# An antibody Fv against a BTB domain-containing protein from Gigaspora rosea

## The target surface

The antibody covers a patch of a BTB domain-containing protein from *Gigaspora rosea* in which a short stretch of strand runs into a loop, flanked by helical segments. The strand and loop are rich in threonine and carry an aspartate, while the helices offer both polar and hydrophobic side chains. The structures and binding effects described here, however plausible, are computed and have not been measured.

Target sequence: MSQLLVRFSNDFAQLLESKYDYNVIVKVGQKSFKLHSLVLYQRSSFFRQELTTATKKNNIIEITLTDITVEAFKILIKVIA

Starting Fv: VH: QVQLTESGPGLVAPSQSLSITCTVSGFSLTIFAVHWVRQPPGKGLEWLVVILSDGDSDYNSALKSRLSISKDNSKSQVFLKMNSLQTDDTAMYYCARSGAMQYWGQGTTLTVSS VL: DIELTQSPATLSVTPGDSVSLSCRASQSVSRYLHWYQQKSHESPRLLIKYATQSMSGIPSRFSGSGSGTDFTLSINSVETEDFGMYFCQQDNSYPRTFGGGTKLEIK

In silico complex, binder last:
């Protein structure tokens, strides 16, 4: 595998982790998280499935998670290493 | 793939205690909550209890004094206990994964009879 | 506790008919309302979550609508495989609660 392709992938992933150009809101209890659909898609098979059926309002995808703690949500998207 | 499987005693006498186990695979109990739901023969669904990833729980208001829930994350098992069983506790008992309950076990029948 | 009232208790229809099942909540559940189908000797099957979101693999003849206190499950052109019980369930508040169910049966 080319090191250039690996470097390009890492730069793209960092850009997609930016919160300034989000297209997904995930509601977890009373908290909301602003995320990119590609970051969710890349990091989580759970969210790949959720994005298939999620509703969209004003070009923002909204996903609601009930019975999920904030700490569990962070693990689910692999925010906590 | 996500699976849940209930196991329990089948037949118990009145006033005894129920202990049933939900064994899960394809997901982690450190992330997803598990619910218990029962269905008496020929009747509707009754929500019983949830256990969250952190072990916090919430119970059916009418059954709260008789129910307890616990889990073992490393064994992928959730345990439901119900005390002071009566004949009207006869039902199919299901466990289901959190979110909207997309994944259900096949259920285990409990009969409470003398 | 939030009470869910389903009506009618029984719907008798001929295959090909279109039907609507009602679920009314005793207080607002926003859009946190789910619909399940249950056939004899089977576990419940999630059809619609959050009032309107069809689950993957559910036939397009099923659709959900409503918010707040009044919700509807619609089945356009009922097929023989659709006969069974239908339950609504609220996910707004603990304790979670189910409606009493609507039986869809052949006329």
């Amino acid at each position: 595998m080319s090191q250039l392709l690996v470097r390009f992938s890492n730069d793209f992933a960092q850009l997609l982790e930016s919160k300034y150009d989000y297209n997904v809101i995930v509601k977890v209890g009373q908290k909301s998280f602003k995320l990119h659909s590609l970051v969710l898609y890349q990091r989580s098979s759970f969210f790949r499935q959720e994005l298939t059926t999620a509703t969209k309002k004003n070009n923002i995808i909204e996903i609601t998670l009930t019975d999920i703690t904030v700490e569990a949500f962070k693990i689910l998207i692999k925010v906590i290493a | 793939q996500v699976q849940l499987t209930e196991s329990g005693p089948g037949l118990v006498a009145p006033s005894q205690s129920l202990s049933i186990t939900c064994t899960v695979s394809g997901f982690s109990l450190t992330i997803f909550a598990v619910h218990w739901v029962r269905q008496p023969p020929g009747k509707g669904l009754e929500w019983l209890v949830v256990i969250l990833s952190d072990g916090d729980s919430d119970y059916n208001s009418a059954l709260k004094s008789r129910l307890s829930i616990s889990k073992d994350n490393s064994k992928s098992q959730v345990f439901l206990k119900m005390n002071s069983l009566q004949t009207d506790d006869t039902a199919m008992y299901y466990c289901a994964r959190s979110g909207a309950m997309q994944y259900w076990g096949q259920g285990t029948t409990l009969t409470v009879s003398s | 506790d939030i009470e869910l009232t389903q009506s009618p208790a029984t719907l008798s229809v001929t295959p090909g008919d279109s039907v609507s099942l009602s679920c009314r909540a005793s207080q607002s559940v926003s859009r946190y309302l789910h619909w399940y189908q249950q056939k004899s000797h089977e576990s419940p099957r999630l059809l619609i979550k959050y009032a309107t979101q069809s689950m993957s693999g559910i036939p397009s003849r099923f659709s959900g609508s409503g918010s707040g206190t009044d919700f509807t499950l619609s089945i356009n052109s009922v097929e023989t495989e659709d006969f069974g019980m239908y339950f609504c369930q609220q996910d707004n508040s603990y304790p979670r609660t189910f409606g009493g169910g609507t039986k869809l049966e052949i006329k």

Numbering is sequential along each chain. Antibody residues are marked VH or VL, and unmarked residues belong to the target.

In the starting model, VH Ile31 lies against the helical residues Ile75 and Leu76, and VH Phe32 against Phe46 and Ile68. The loop residue Asp67 accepts hydrogen bonds from VH His35 and VL Tyr94 and forms a salt bridge with VL Arg96. VL Tyr32, Tyr50 and Asp91 line Thr64 and Thr66, while VL Lys49 pairs with Glu50. Each mutant is built on the best design so far, the incumbent, and compared with it.

## The centre and rim of the site

The predicted consequence of changing VH glycine 99 to histidine is strengthened binding. The glycine, in CDR-H3, only grazes Thr66 and Asp67. The histidine rests against Phe46, Glu50, Leu65 and Ile68, and hydrogen-bonds to Glu50 and the backbone of Thr64. An imidazole combines a flat face with polar edges, which probably suits this partly hydrophobic, partly polar recess. VL Tyr50 also gains contact with Thr66, while VL Gln53 loses Thr55. The mutant becomes the incumbent.

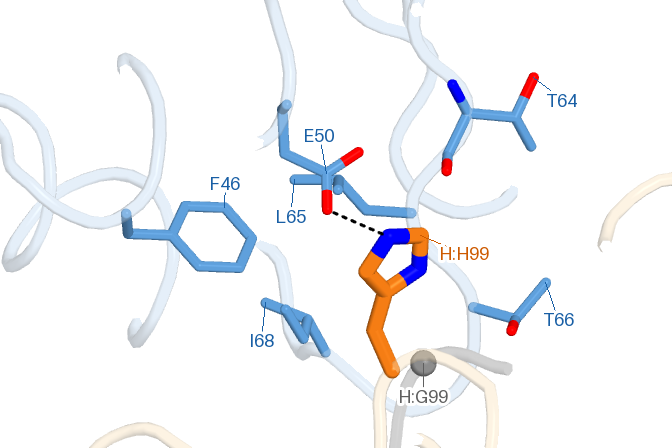
VH glycine 99 to histidine beside Phe46, Glu50, Thr64, Leu65, Thr66 and Ile68, with the old side chain in gray, the new in orange and target residues in blue. These views use one predicted model apiece and draw its polar contacts as dashes; the description keeps to bonds found in a majority of the models.

A mutant combining VH leucine 52 to isoleucine, VH tyrosine 103 to tryptophan and VL tyrosine 94 to arginine is predicted to bind more weakly than the incumbent. The isoleucine keeps the leucine's contact with Asp67. However, the hydrogen bonds from VH Tyr103 to Gln49 and from VL Tyr94 to Asp67 disappear, and neither replacement finds a lasting partner. VL Asp91 also fits less closely against Thr66. The missing hydroxyls are a plausible cause, though no mutation is isolated, and the set is discarded.

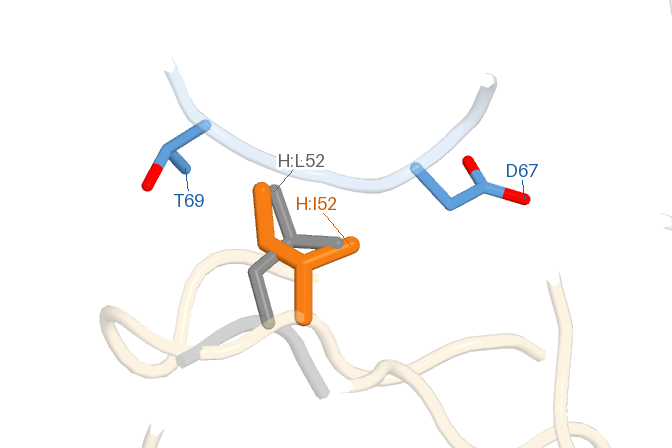
VH leucine 52 to isoleucine, with Asp67 and Thr69.

Modeled next is VL serine 56 to lysine, which appears to leave binding essentially unaffected. Both side chains merely brush Thr53 from CDR-L2. At this rim position the added charge finds no acidic partner, and the incumbent keeps its serine.

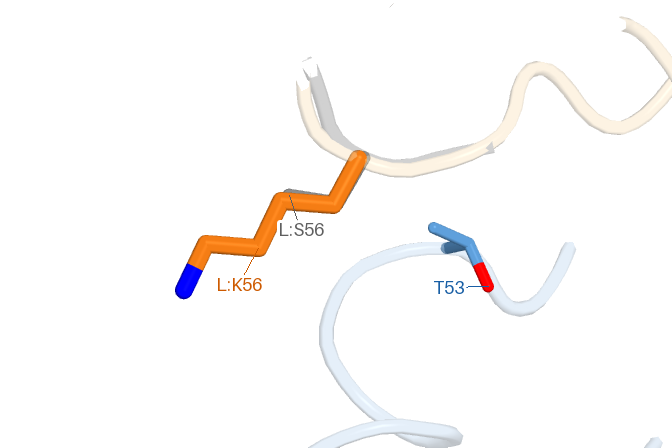
VL serine 56 to lysine, with Thr53.

## Around Asp67 and the VH loops

Together, VH isoleucine 31 to threonine, VH serine 53 to alanine and VL arginine 96 to glutamate are expected to lower affinity sharply. No reliable complex emerges, so only the old contacts can guide interpretation. Threonine offers Ile75 and Leu76 less hydrophobic surface, alanine cannot keep the serine's hydrogen bond to Thr69, and glutamate puts a like charge where a salt bridge held Asp67. Any of these could contribute, and none is retained.

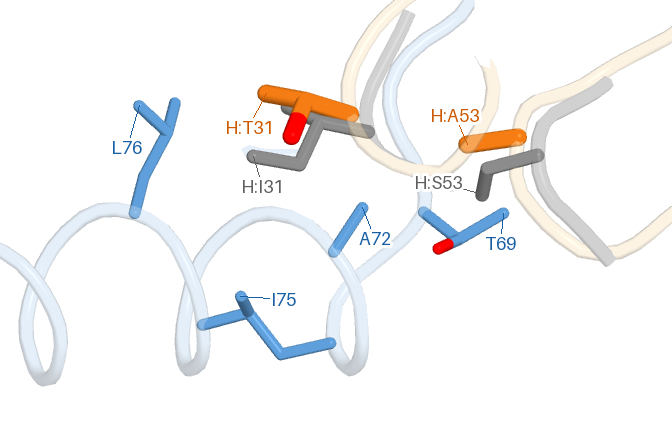
VH isoleucine 31 to threonine and VH serine 53 to alanine, laid onto the incumbent's pose, with Thr69, Ala72, Ile75 and Leu76.

Predicted binding after VH leucine 52 to tyrosine is much weaker. The leucine lies against Asp67 from CDR-H2, whereas the mutant cannot be placed on the target with confidence. A long, rigid aromatic side chain may be too large for the space beside the loop. Leucine stays.

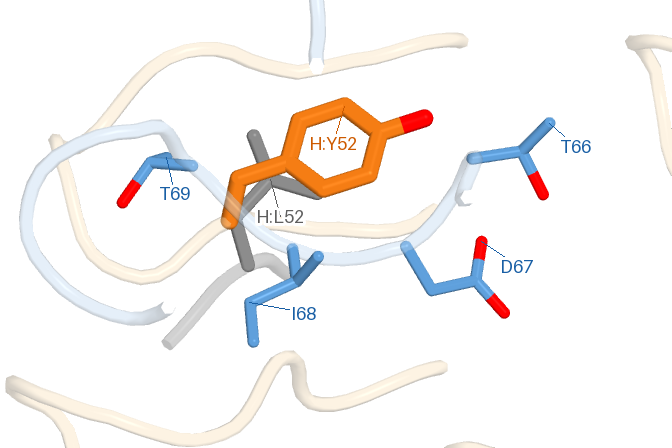
VH leucine 52 to tyrosine, with Thr66, Asp67, Ile68 and Thr69.

The computed consequence of VH histidine 35 to asparagine is greatly weakened binding. The histidine hydrogen-bonds to Asp67 from CDR-H1, and without it the model settles on no dependable arrangement. Asparagine can also donate a hydrogen bond, but it may not reproduce the reach or geometry of the ring. The incumbent stands.

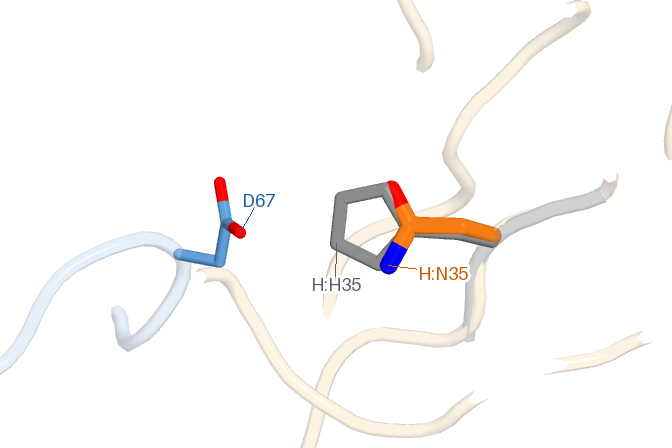
VH histidine 35 to asparagine, laid onto the incumbent's pose, with Asp67.

The VH arginine 97 to lysine mutant is expected to bind far more weakly than the incumbent. The arginine makes only glancing contact with Phe46, yet its replacement leaves the complex poorly defined despite the conserved charge. The contacts do not explain this. Arginine may support the shape of CDR-H3 from the base of the loop, and it is kept.

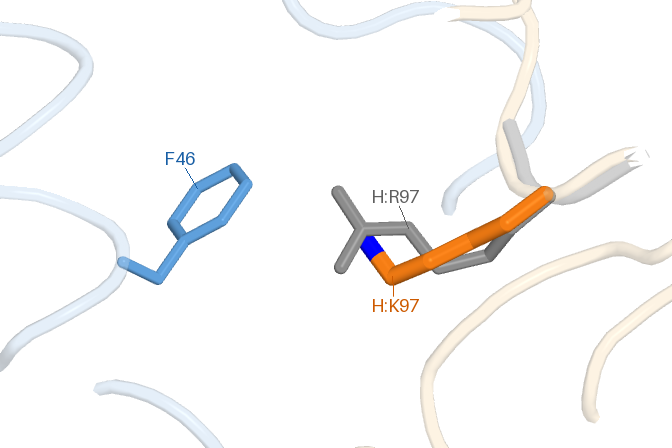
VH arginine 97 to lysine, laid onto the incumbent's pose, with Phe46.

The next model joins VH phenylalanine 32 to tyrosine, VH aspartate 54 to glycine and VH serine 98 to arginine, and the combination appears to impair predicted binding severely. No trustworthy pose remains. The tyrosine brings a hydroxyl toward hydrophobic Phe46 and Ile68, and the arginine, despite its complementary charge, needs far more room than the serine occupies against Asp67. The aspartate has only marginal contact with Thr69 to lose. The effects cannot be separated, and all are set aside.

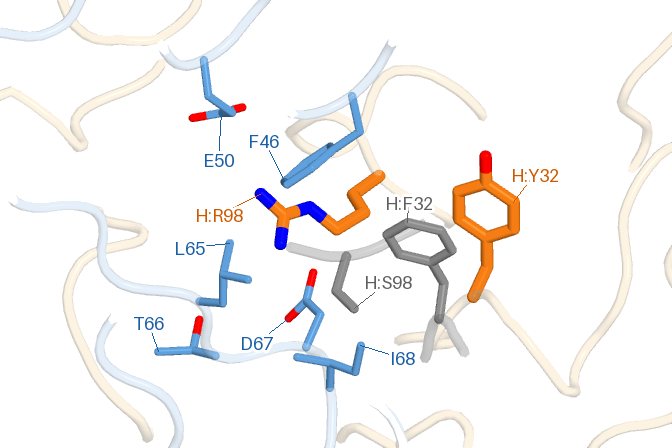
VH serine 98 to arginine and VH phenylalanine 32 to tyrosine, with Phe46, Glu50, Leu65, Thr66, Asp67 and Ile68.

VH histidine 35 to glutamine is expected to reduce affinity steeply. The histidine's bond to Asp67 again gives way to an uncertain complex. Since the longer amide fares as poorly as asparagine, reach alone is an unlikely explanation. The imidazole's shape and fixed donor geometry seem to matter, and histidine remains.

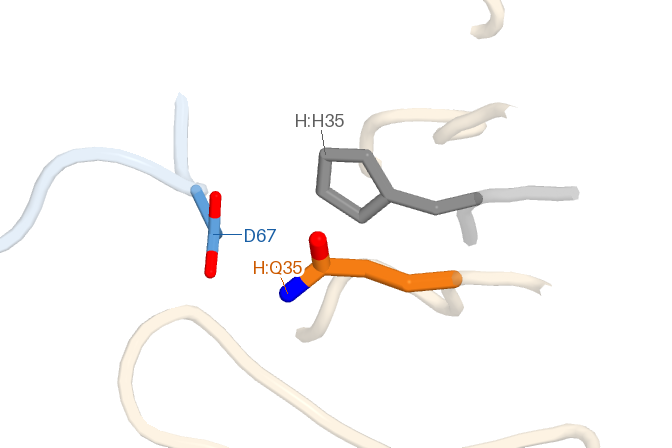
VH histidine 35 to glutamine, laid onto the incumbent's pose, with Asp67.

## The helical patch and the flanking loops

After VH isoleucine 31 to leucine, VL tyrosine 50 to glutamate and VL tyrosine 94 to aspartate, modeled binding is far weaker. The mutant has no credible docking position. Leucine alters the shape presented to Ile75 and Leu76, glutamate removes the ring that covers Thr64 and Thr66, and aspartate replaces a donor to Asp67. Adding negative charge near an acidic loop is a likely liability, though it is not tested alone. The incumbent is unchanged.

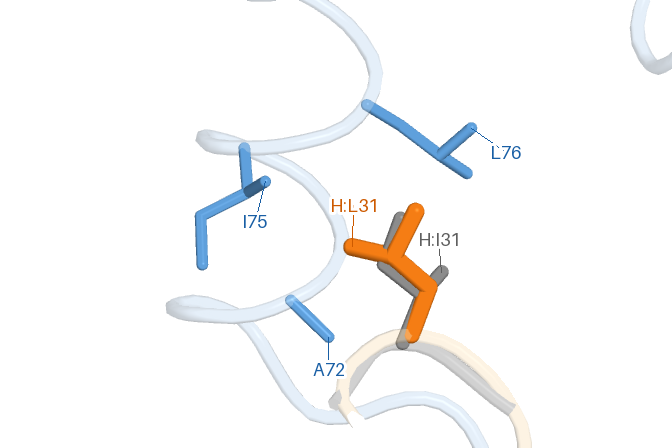
VH isoleucine 31 to leucine, laid onto the incumbent's pose, with Ala72, Ile75 and Leu76.

The predicted consequence of combining VH isoleucine 31 to leucine, VH phenylalanine 32 to leucine and VL arginine 31 to tryptophan is a large loss of binding. Here too the complex is unresolved. The VH mutations preserve hydrophobicity but reshape the surface facing Phe46, Ile68, Ile75 and Leu76, while the VL arginine has no stable target contact to begin with. Exact fit may matter on this patch, although the tryptophan could also be responsible. Nothing is carried forward.

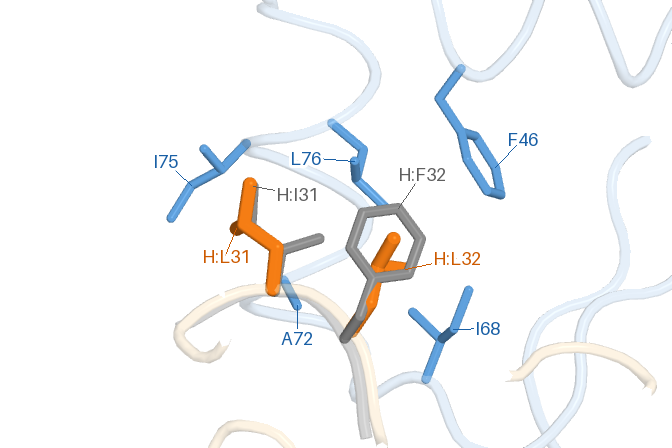
VH isoleucine 31 to leucine and VH phenylalanine 32 to leucine, with Phe46, Ile68, Ala72, Ile75 and Leu76.

A mutant bearing VH leucine 52 to arginine, VH tyrosine 103 to leucine and VL methionine 55 to threonine is predicted to show much weaker binding than the incumbent. It yields no convincing pose. Arginine may crowd Asp67, as inferred for tyrosine at the same position, and leucine cannot replace the hydrogen bond from VH Tyr103 to Gln49. The methionine only skims Thr53. The cause remains unassigned, and the mutant is dropped.

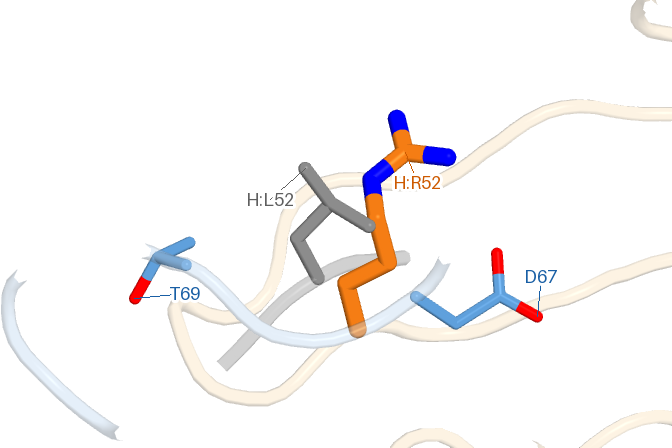
VH leucine 52 to arginine, with Asp67 and Thr69.

## VL against Thr64 and Thr66

What is modeled here is VL aspartate 91 to phenylalanine, and it appears to impair binding. The aspartate, in CDR-L3, hydrogen-bonds to Thr66 but sits close to the like charge of Asp67. Phenylalanine removes that repulsion and still touches Thr66, but forfeits the bond. VL Tyr32 loses contact with Thr66, VL Tyr50 loses a hydrogen bond to it, and VH Ile31 slips from Leu76, although VL Lys49 gains a bond to Thr53. The bulky ring seems to unsettle its surroundings, and aspartate is retained.

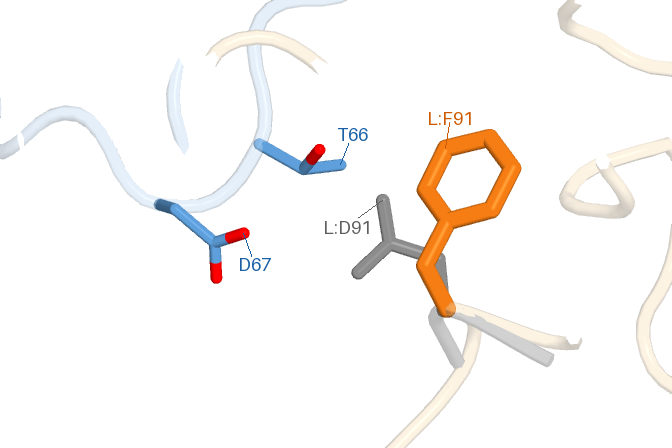
VL aspartate 91 to phenylalanine, with Thr66 and Asp67.

VL tyrosine 50 to phenylalanine is expected to raise affinity. The CDR-L2 ring still covers Thr64 and Thr66, but gives up its hydrogen bonds to their backbones and to the Thr66 side chain. Meanwhile VH His99 gains a bond to the Thr66 backbone, and VL Gln53 regains contact with Thr55. One reading is that the hydroxyl competes with the histidine for the same stretch of backbone, so that the ring serves better without it. This mutant becomes the incumbent.

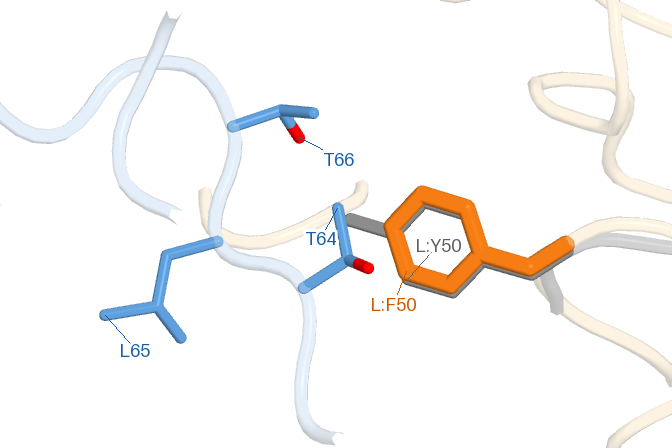
VL tyrosine 50 to phenylalanine, with Thr64, Leu65 and Thr66.

## CDR-H2 and CDR-H3 along the target loop

Computed binding after VH aspartate 56 to asparagine, VH serine 98 to alanine and VH alanine 100 to leucine is stronger. Direct contacts hardly change: VH position 56 stays clear of the target, position 98 rests against Asp67, and position 100 just reaches Thr66. Elsewhere, VH His99 renews its contact with Ile68 and VL Lys49 bonds to Thr53. Less negative charge or a better-seated CDR-H3 could account for the gain, but no single mutation can be credited. All three enter the incumbent.

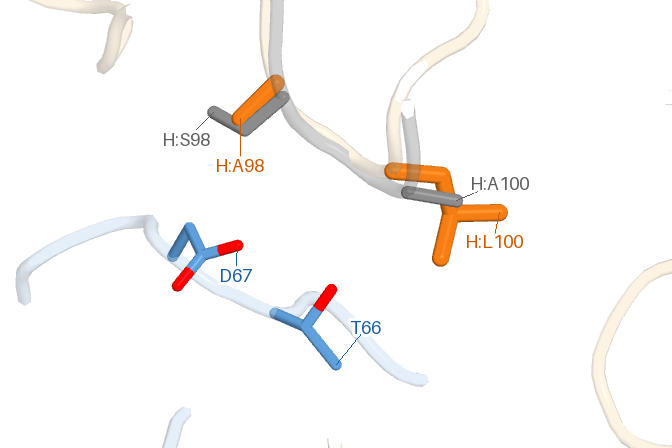
VH serine 98 to alanine and VH alanine 100 to leucine, with Thr66 and Asp67.

The modeled consequence of VH leucine 100 to isoleucine is preserved binding. Either isomer makes only slight contact with Thr66, so the target probably has little means of distinguishing their branching. Leucine is kept.

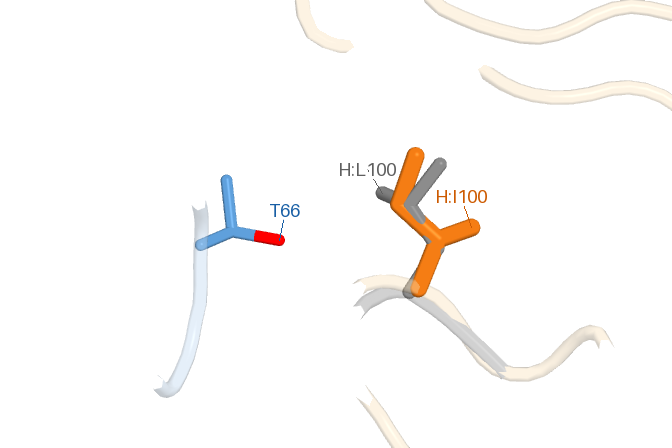
VH leucine 100 to isoleucine, with Thr66.

The VH leucine 52 to asparagine mutant is predicted to bind on a par with the incumbent. The leucine's close fit against Asp67 and Thr69 gives way to light contact with Asp67, Ile68 and Thr69, and VH Ala98 loses its contact with Asp67. Set beside the tyrosine result, this suggests that the position limits size more than it demands hydrophobicity. The incumbent stands.

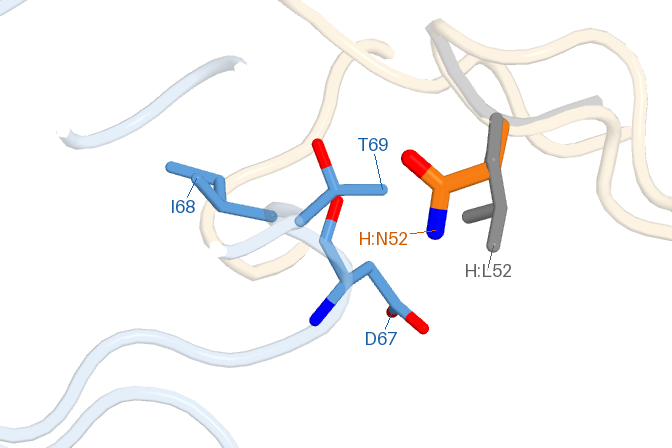
VH leucine 52 to asparagine, with Asp67, Ile68 and Thr69.

## What the target asks of a binder

The best design carries VH Asn56, Ala98, His99 and Leu100 together with VL Phe50. It is predicted to bind far better than the starting Fv, with moderate confidence in the modeled interface.

Final Fv: VH: QVQLTESGPGLVAPSQSLSITCTVSGFSLTIFAVHWVRQPPGKGLEWLVVILSDGNSDYNSALKSRLSISKDNSKSQVFLKMNSLQTDDTAMYYCARAHLMQYWGQGTTLTVSS VL: DIELTQSPATLSVTPGDSVSLSCRASQSVSRYLHWYQQKSHESPRLLIKFATQSMSGIPSRFSGSGSGTDFTLSINSVETEDFGMYFCQQDNSYPRTFGGGTKLEIK

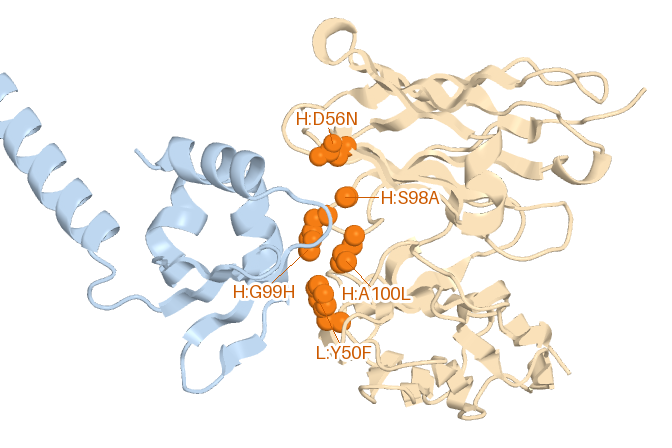
The whole final complex, with the target in pale blue, the binder in pale orange and side chains that differ from the start as orange spheres.

The predictions favor a binder that surrounds Asp67 with well-placed donors and a positive charge, supplied here by VH His35, VL Tyr94 and VL Arg96. The evidence is most direct for the histidine, which neither amide replaces. They also favor histidine at VH 99, filling the recess by Phe46, Leu65 and Ile68 while bonding to Glu50 and the target backbone. Over Thr64 and Thr66, a ring without a hydroxyl is preferred at VL 50, and the small hydrogen-bonding aspartate is preferred to phenylalanine at VL 91.

VH Ile31 and Phe32 cover the hydrophobic patch, while VH Ser53, VH Tyr103 and VL Lys49 provide polar partners for Thr69, Gln49 and Glu50. These seem worth keeping, although none is tested alone. VL 56 and VH 100 tolerate the substitutions tried, and VH 52 accepts leucine or asparagine. The models argue against bulk at VH 52, against replacing VH Arg97 even with lysine and, more tentatively, against large side chains at VH 98 or new acidic residues facing Asp67.